Q: The target is endoribonuclease HigB from Cyanophyceae: MIQTFKSKALQNLFRENFNKGVPANLEKKIRIRLEVIDSALIVDDIRLPGYDLHELKGDRKGTWSIKVSGTWRITFKFEDGDAYDVNLEDYH

The starting antibody Fv, numbered sequentially along each chain, is: VH: EVQLVESGGGLVQPGRSLRLSCTASGFDFSKLEMDWVRQAPGKGLEWVAEILKAGGFIHTEYAESVKGRFTISRDDSKSIVYLQMNSLRTEDTALYYCTRDTELRNSDGDTADAYVWGKGTTVTVSS VL: DIQMTQSPSSVSASVGDRVTITCRASQSIDTSLNWYQQKPGKAPKLLIYKASNLGSGVPSRFSGSGSGTDFTLTISSLQPEDFASYFCQQGEGTIMTFGGGTKVEME

Co-folded model of the target and the binder:
């Protein structure tokens, strides 16, 4: 289950079901990805086609990344079926 | 090798129901993303429905033209995705494909989404 | 939803001709565009993925280019087996959407 968010925008979208600060063209993709993260028991449950699930390296080791669209990513930490620090990032 | 085979098409009268099947092989059915796409005679392709499963999460989505009439579902024991089509209309006449997103990797290591398609099954709705 | 506009809708051509087909997206899809060949009674066949990469076993006379909103499929020298329909498909949006298709037929 998702326990914490780093992104207030993602928290509003998932917990409160309203969009403030998420690009409108990405909203549906992001909602579905958050549901997938919330329902995962192991991190590999999040490995779907188009998600490009991988663990970040270096200083960000322990943080996972999935693709939303273009350069947009959702990042999170995952431990014992729970997700933490769920964030929305644009890599450009 | 991923293979998709559609079946269950036929001739039906308006207002009747029909169930299409998409039998899948060559991939991990426990992590499923599959779509139904149709093509009316002489027309372009139209997305109809999707089903996504990841762990305990299942998501379904429908085109507005079929919402409330069509239901996409799955049977994991048989590796089949279904499209239940209720209250059929003449405008539902089409060749129906199932298709699956698959990940391809180019020589630079970049990944991309590509789709594998079946041959389709024909649905004709007429009096 | 991301709308795809494909042109031309048909082209009459001869063996050896250069054929160019275009797709335009209603918003940027970066390079998330595929090209397919469609023949009656057969499953659609992947030609180009991610705008410019050849699919497995696809002849080099097929090429794709573009990024953002404007994309092109080119057949450099049309062969008899290339008389078919072609369509683009975007995978960037929430749902897949398609160009209207281009029928390439013998002059």
């Amino acid at each position: 289950m998702i326990q914490t968010f780093k992104s207030k925008a993602l928290q509003n979208l998932f917990r409160e079901n309203f969009n403030k600060g998420v690009p409108a063209n990405l909203e549906k993709k992001i909602r579905i990805r958050l549901e997938v993260i919330d329902s995962a028991l192991i991190v590999d449950d999040i490995r779907l086609p188009g998600y490009d699930l991988h663990e970040l390296k270096g200083d960000r080791k322990g943080t996972w990344s999935i693709k939303v669209s273009g350069t947009w990513r959702i990042t999170f930490k995952f431990e014992d079926g729970d997700a933490y620090d769920v964030n929305l990032e644009d890599y450009h | 090798e991923v293979q998709l085979v559609e079946s269950g098409g036929g001739l039906v009268q308006p207002g009747r129901s029909l169930r299409l099947s998409c039998t899948a092989s060559g991939f991990d059915f426990s992590k499923l993303e599959m779509d139904w796409v149709r093509q009316a005679p002489g027309k372009g392709l139209e997305w109809v429905a999707e089903i996504l499963k990841a762990g305990g999460f299942i998501h379904t989505e429908y085109a507005e033209s079929v919402k409330g009439r069509f239901t996409i579902s799955r049977d994991d024991s048989k590796s089949i995705v279904y499209l239940q089509m209720n209250s059929l209309r003449t405008e539902d006449t089409a060749l129906y494909y199932c298709t699956r997103d698959t990940e391809l990797r180019n020589s630079d290591g970049d990944t991309a989404d590509a789709y594998v398609w079946g041959k389709g099954t024909t649905v004709t709705v007429s009096s | 939803d991301i709308q795809m506009t494909q042109s031309p809708s048909s082209v009459s051509a001869s063996v050896g001709d250069r054929v160019t087909i275009t797709c335009r997206a209603s918003q940027s899809i970066d390079t998330s565009l595929n090209w397919y060949q469609q023949k009656p009674g057969k499953a659609p066949k992947l030609l180009i993925y991610k705008a410019s990469n050849l699919g497995s076993g696809v002849p080099s006379r097929f090429s794709g280019s573009g990024s953002g909103t404007d994309f092109t499929l080119t057949i450099s020298s049309l062969q008899p087996e290339d008389f078919a329909s072609y369509f683009c498909q975007q995978g960037e949006g929430t749902i897949m959407t398609f160009g209207g298709g281009t029928k390439v037929e013998m002059e």

A: Every structure and effect on binding here is predicted by computation, not measured.

Q: Round one is VL T94→Q, in CDR-L3, where threonine rests against target K28. Would I regret ordering it?

A: No, predicted binding improves. Glutamine keeps that contact, reaches target N25 and hydrogen-bonds to the backbone of target A24 and K28, probably thanks to its longer reach. This becomes the working design.

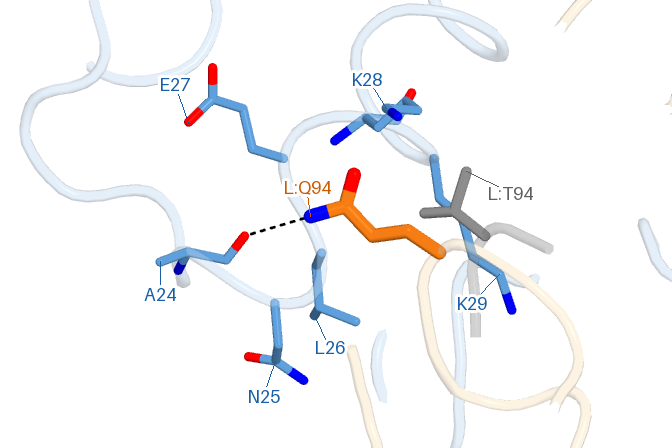
VL T94→Q beside target A24 to K29, with the old side chain gray, the new one orange and target residues blue. Only one of the repeated predictions is pictured each time, with dashes for its possible hydrogen bonds; only those that persist from model to model count as bonds in the text.

Q: VL S32, in CDR-L1, only grazes target G70. Is S32→E a gain, a loss or neutral?

A: A predicted gain, and it stays. Glutamate settles against target G70 and forms a salt bridge with target K67. That charge pairing likely outweighs a lost backbone hydrogen bond from VL E92 to target S69.

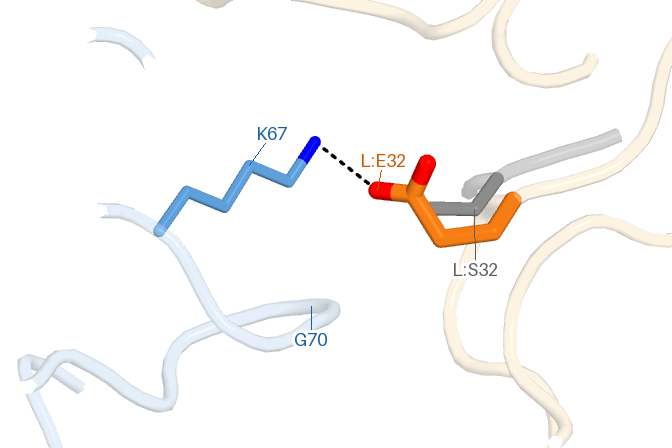
VL S32→E with target K67 and G70.

Q: VL G91, in CDR-L3, hydrogen-bonds through its backbone to target K29. Is G91→D bad news?

A: No, the prediction is about level, so glycine remains. Aspartate makes the same backbone bond and its side chain seems to add little. Elsewhere, VH E61 loses its salt bridge with target K28.

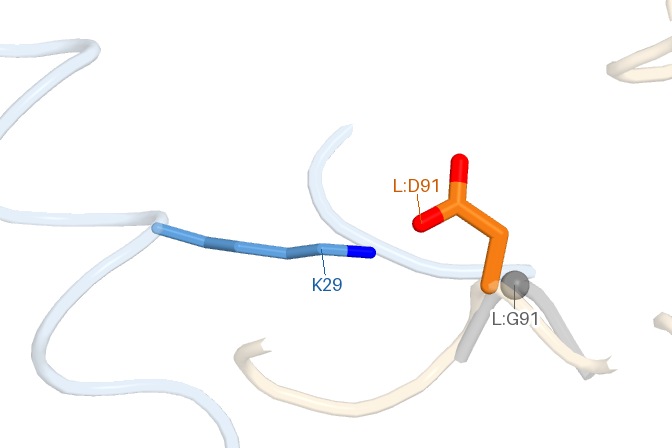
VL G91→D with target K29.

Q: VH F57, in CDR-H2, lies against I32, E35 and V36 on a target helix. True or false: F57→R would outperform the working design.

A: False, it is predicted to do far worse and is dropped. Arginine pairs with target D38 but gives up the helix packing, while VH L52 and A54 leave target L48. A salt bridge apparently cannot replace a ring covering nonpolar surface.

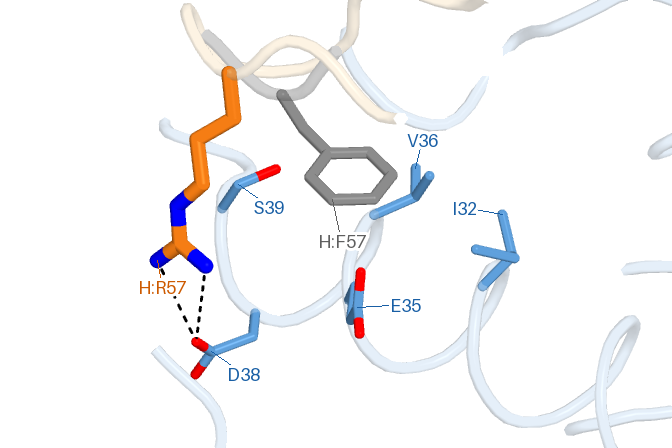
VH F57→R with target I32, E35, V36 and D38.

Q: Next come VH E103→V in CDR-H3 and VL E92→L, G93→T and Q94→W in CDR-L3. On the target, the VH glutamate touches G50 and like-charged D52, the VL glutamate bonds to K29, S69 and G70, the glycine to K29, and the glutamine to A24 and K28. Does the set enhance binding?

A: No, predicted binding is greatly diminished, and none is kept. The variant cannot be placed reliably on the target, so its contacts offer no explanation and no single substitution can be blamed.

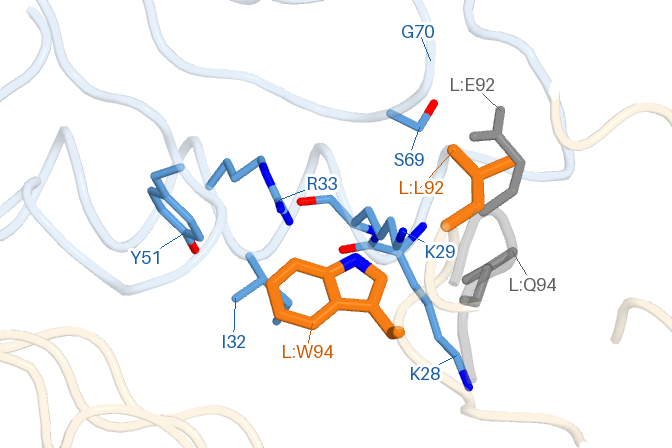
VL Q94→W and E92→L, overlaid on the earlier design's pose, near target K28, K29, S69 and G70.

Q: How would VH F57→N, replacing the ring on target I32, E35 and V36, change the interaction?

A: It is expected to weaken it sharply, so phenylalanine stays. Asparagine hydrogen-bonds to target E35, but neither it nor VH A54 now covers target V36. It is probably too small and polar for this patch.

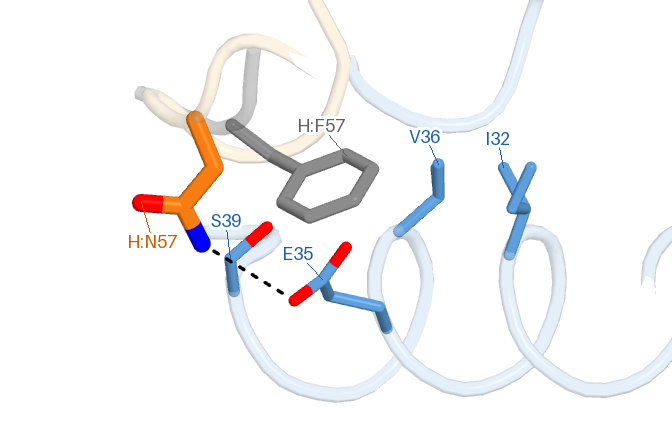
VH F57→N with target I32, E35, V36 and S39.

Q: VL E92 hydrogen-bonds to target K29, S69 and G70. Would I regret ordering E92→Y?

A: No, modelled binding improves, and tyrosine joins the working design. It lies against target L26, S69 and G70, with backbone bonds to target K29 and S69. VL Q27 also gains a hydrogen bond to target N25, and VL E32 to target G70. The broad ring plausibly fills this surface better than glutamate.

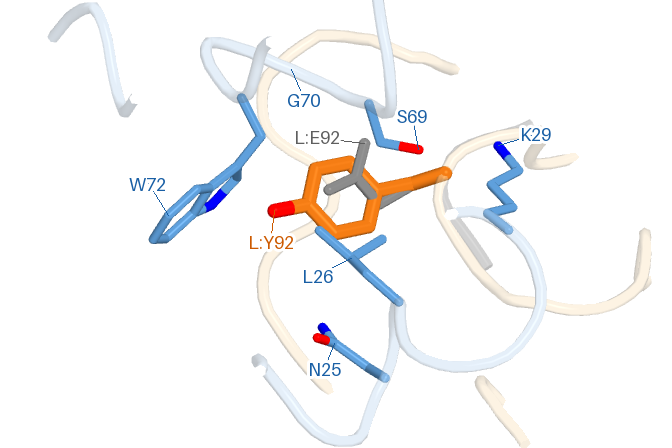
VL E92→Y with target L26, K29, S69 and G70.

Q: VH L32, in CDR-H1, has no consistent target contact. Label L32→Y as gain, loss or neutral.

A: A large predicted loss, so the variant is set aside. Tyrosine reaches target P49, while VH K31 loses target D44 and VH L52 loses target L48. The ring may shift its neighbours in this setting, though the contacts don't establish why the cost is so high.

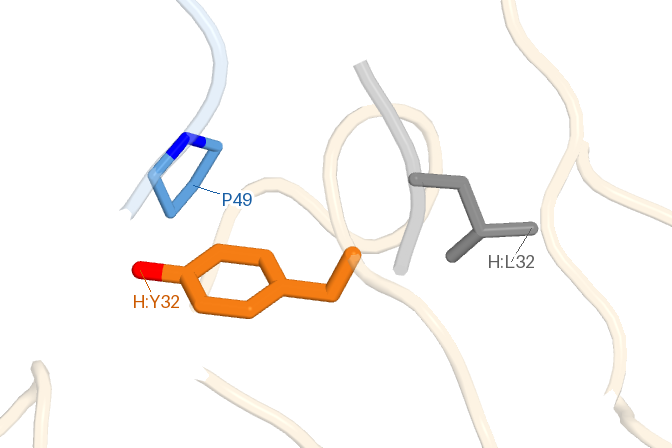
VH L32→Y with target P49.

Q: Now take VH A54→Y in CDR-H2, VH T102→I and T111→K in CDR-H3, and VL Q94→R. The alanine touches target V36 and L48, VH T102 has no regular partner, VH T111 meets target D52 and K67, and the glutamine meets target A24, N25, L26 and K28. Frankly, is this bad news?

A: Yes, predicted binding suffers badly, and all are discarded. Tyrosine adds target D45, isoleucine brushes target P49, and arginine holds target N25 and K28. Lysine pairs with target D52 but sits near positive target R47. Repulsion there, or lost contacts with target D44 and L48, may contribute, but the substitutions' effects can't be separated.

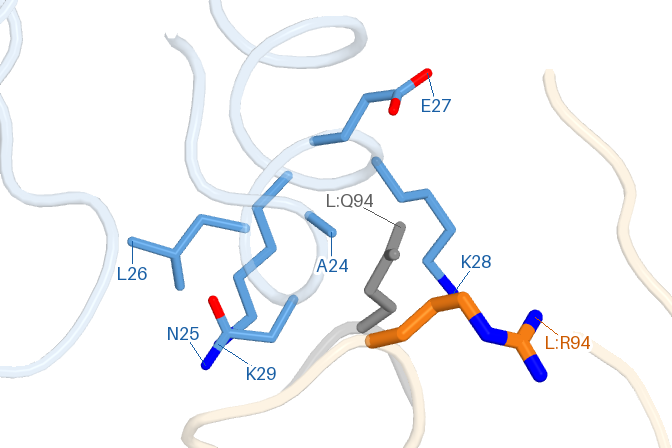
VL Q94→R beside target A24 to K29.

Q: With VL Y92 in place, VH F57 rests on target E35 and V36. True or false: F57→R would now beat the working design.

A: False, it again falls far short in the prediction and is dropped. Arginine merely skims target E35, and contacts with target D44 and L48 go too. Lost nonpolar packing remains the likely cause.

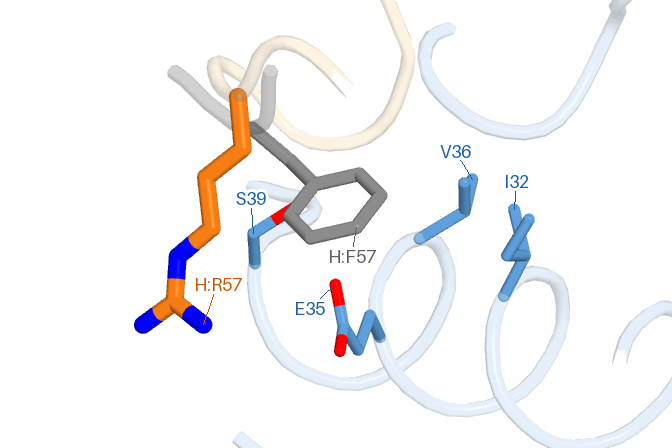
VH F57→R with target I32, E35, V36 and S39.

Q: VH D113, in CDR-H3, lightly touches target P49 and G50. Does D113→S enhance binding?

A: No, computed binding is essentially unaltered, and aspartate stays. Serine just brushes target G50, suggesting that neither side chain contributes much in this design.

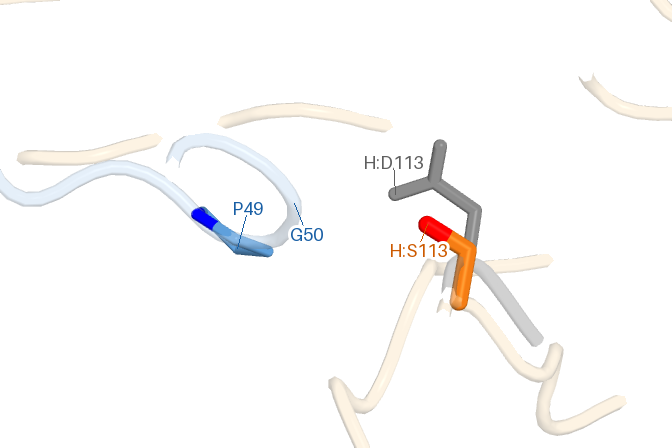
VH D113→S with target P49 and G50.

Q: VH K31, in CDR-H1, forms a salt bridge with target D44 and hydrogen-bonds to its backbone. How would K31→Y change things?

A: It would weaken predicted binding, so lysine remains. Tyrosine makes only glancing contact with target D45 and P49, and VH E103 loses its bond to target G50. The neutral ring probably gives too little in return for the charge pair.

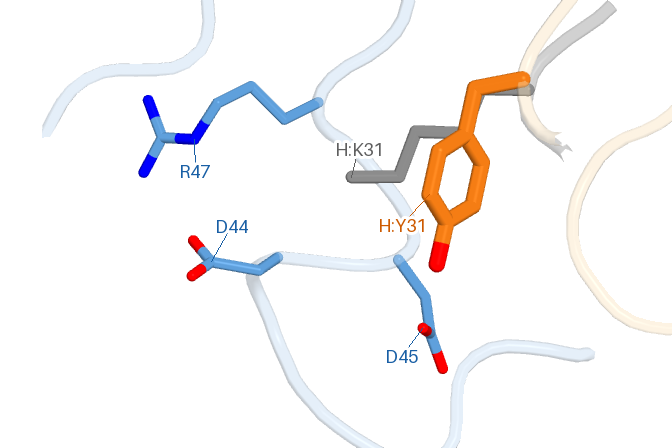
VH K31→Y with target D44, D45 and R47.

Q: VH D101, in CDR-H3, sits against target P49. Is D101→L something I'd regret?

A: Not really; predicted binding is about the same, and the working design stands. Leucine also rests on target P49, so that contact appears indifferent to charge.

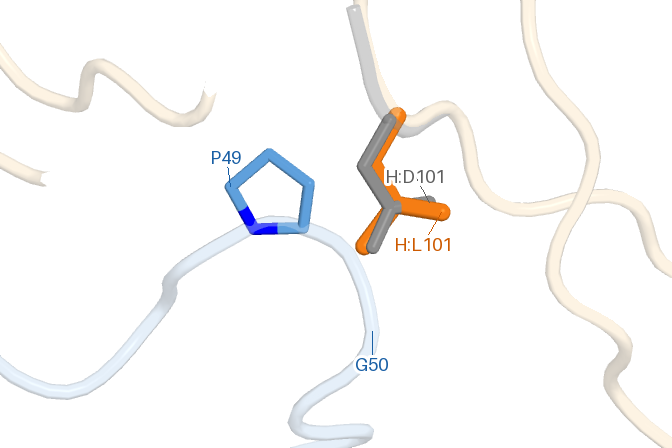
VH D101→L with target P49 and G50.

Q: VH F57 still lies on target E35 and V36. In this working design, is F57→N a gain, a loss or neutral?

A: A large computed loss, and it is not kept. Asparagine and VH H59 hydrogen-bond to target E35, while contacts with target D44 and L48 disappear. Polar bonds again seem a poor exchange for the ring.

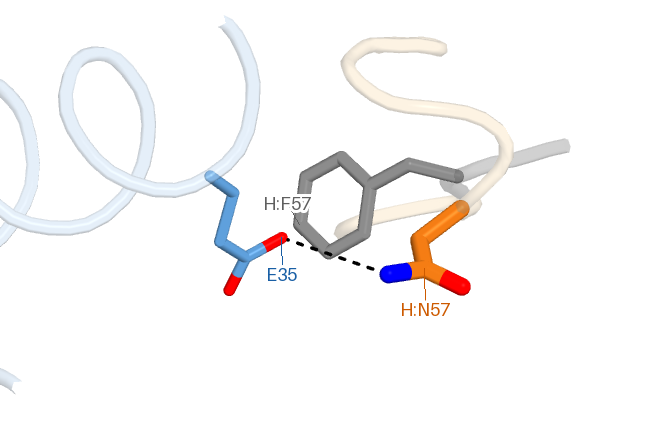
VH F57→N near target E35, with the old binder overlaid on the new pose.

Q: Consider VH L32→Y, E33→Q and D101→L with VL G91→A. The first two, in CDR-H1, have no stable target contact, the aspartate touches target P49, and the glycine's backbone bonds to target K29. Is that bad news for binding?

A: No, good news: predicted binding rises, and all four are carried forward. Tyrosine rests on target P49, leucine grazes it, glutamine has no steady partner, and alanine keeps the backbone bond. VH F57 regains target I32, and VH A54 and T111 add hydrogen bonds to target S39 and K67 respectively, although VH K31 loses target D44. Alone, VH L32→Y is predicted to be very harmful and VH D101→L neutral, so the benefit presumably depends on the other substitutions or on the combination.

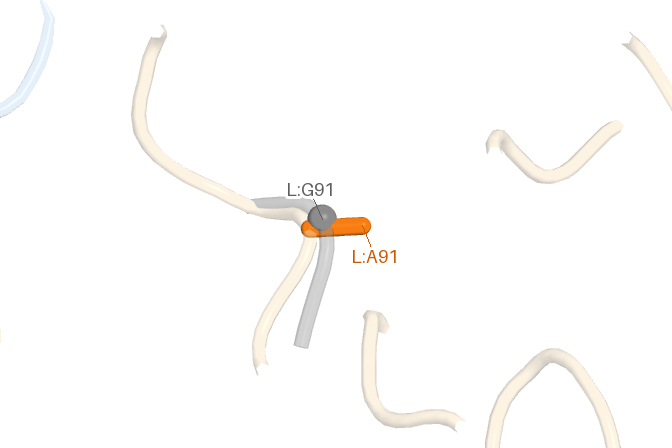
VL G91→A, with no target residue near enough to draw.

Q: VL G55, in CDR-L2, makes no lasting target contact. True or false: G55→Q would outperform the working design.

A: False, they are predicted to roughly tie, so glycine stays. Glutamine finds no partner either, probably being too far away. VH L52 loses target L48 at no evident cost.

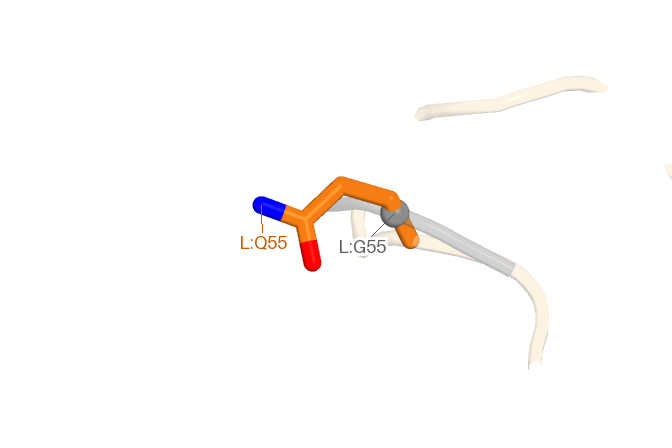
VL G55→Q, with no target residue near enough to draw.

Q: Which design is best overall?

A: The one with VH L32→Y, E33→Q and D101→L, and VL S32→E, G91→A, E92→Y and T94→Q. Its interface is confidently modelled, and it is predicted to bind far better than the start: VH: EVQLVESGGGLVQPGRSLRLSCTASGFDFSKYQMDWVRQAPGKGLEWVAEILKAGGFIHTEYAESVKGRFTISRDDSKSIVYLQMNSLRTEDTALYYCTRLTELRNSDGDTADAYVWGKGTTVTVSS VL: DIQMTQSPSSVSASVGDRVTITCRASQSIDTELNWYQQKPGKAPKLLIYKASNLGSGVPSRFSGSGSGTDFTLTISSLQPEDFASYFCQQAYGQIMTFGGGTKVEME

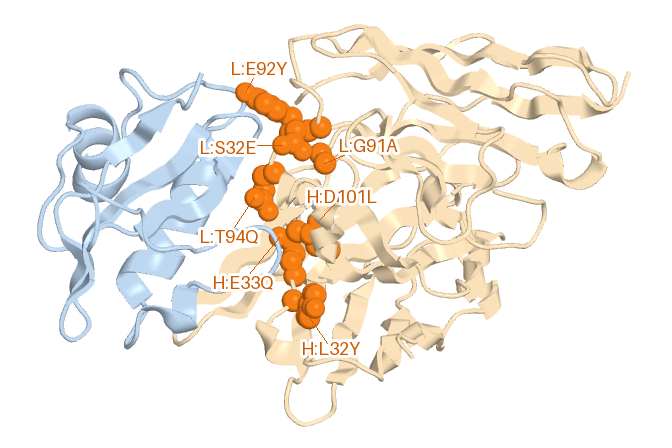
The final complex, with the target pale blue, the binder pale orange and side chains that differ from the start as orange spheres.

Q: What does this target want from a binder?

A: The predictions favor phenylalanine at VH 57 over target I32, E35 and V36, with nonpolar VH A54 and L52 nearby on target V36 and L48. In VL, they favor an acid at 32 facing target K67, an aromatic ring at 92 against target L26 and S69, and glutamine at 94 beside target K28.

Charge pairs surround this packing in the final model: VH E61 with target K28, VH R105 with target D52, and VH D113 with target K29, though their worth there is untested. VH 101, VL 55 and VL 91 look tolerant of the substitutions tried.

The predictions disfavor tyrosine at VH 31, and support it at VH 32 only with its accompanying substitutions. Most consistently, they argue against trading the VH F57 ring for a charged or small polar side chain, even one that gains a salt bridge or hydrogen bond.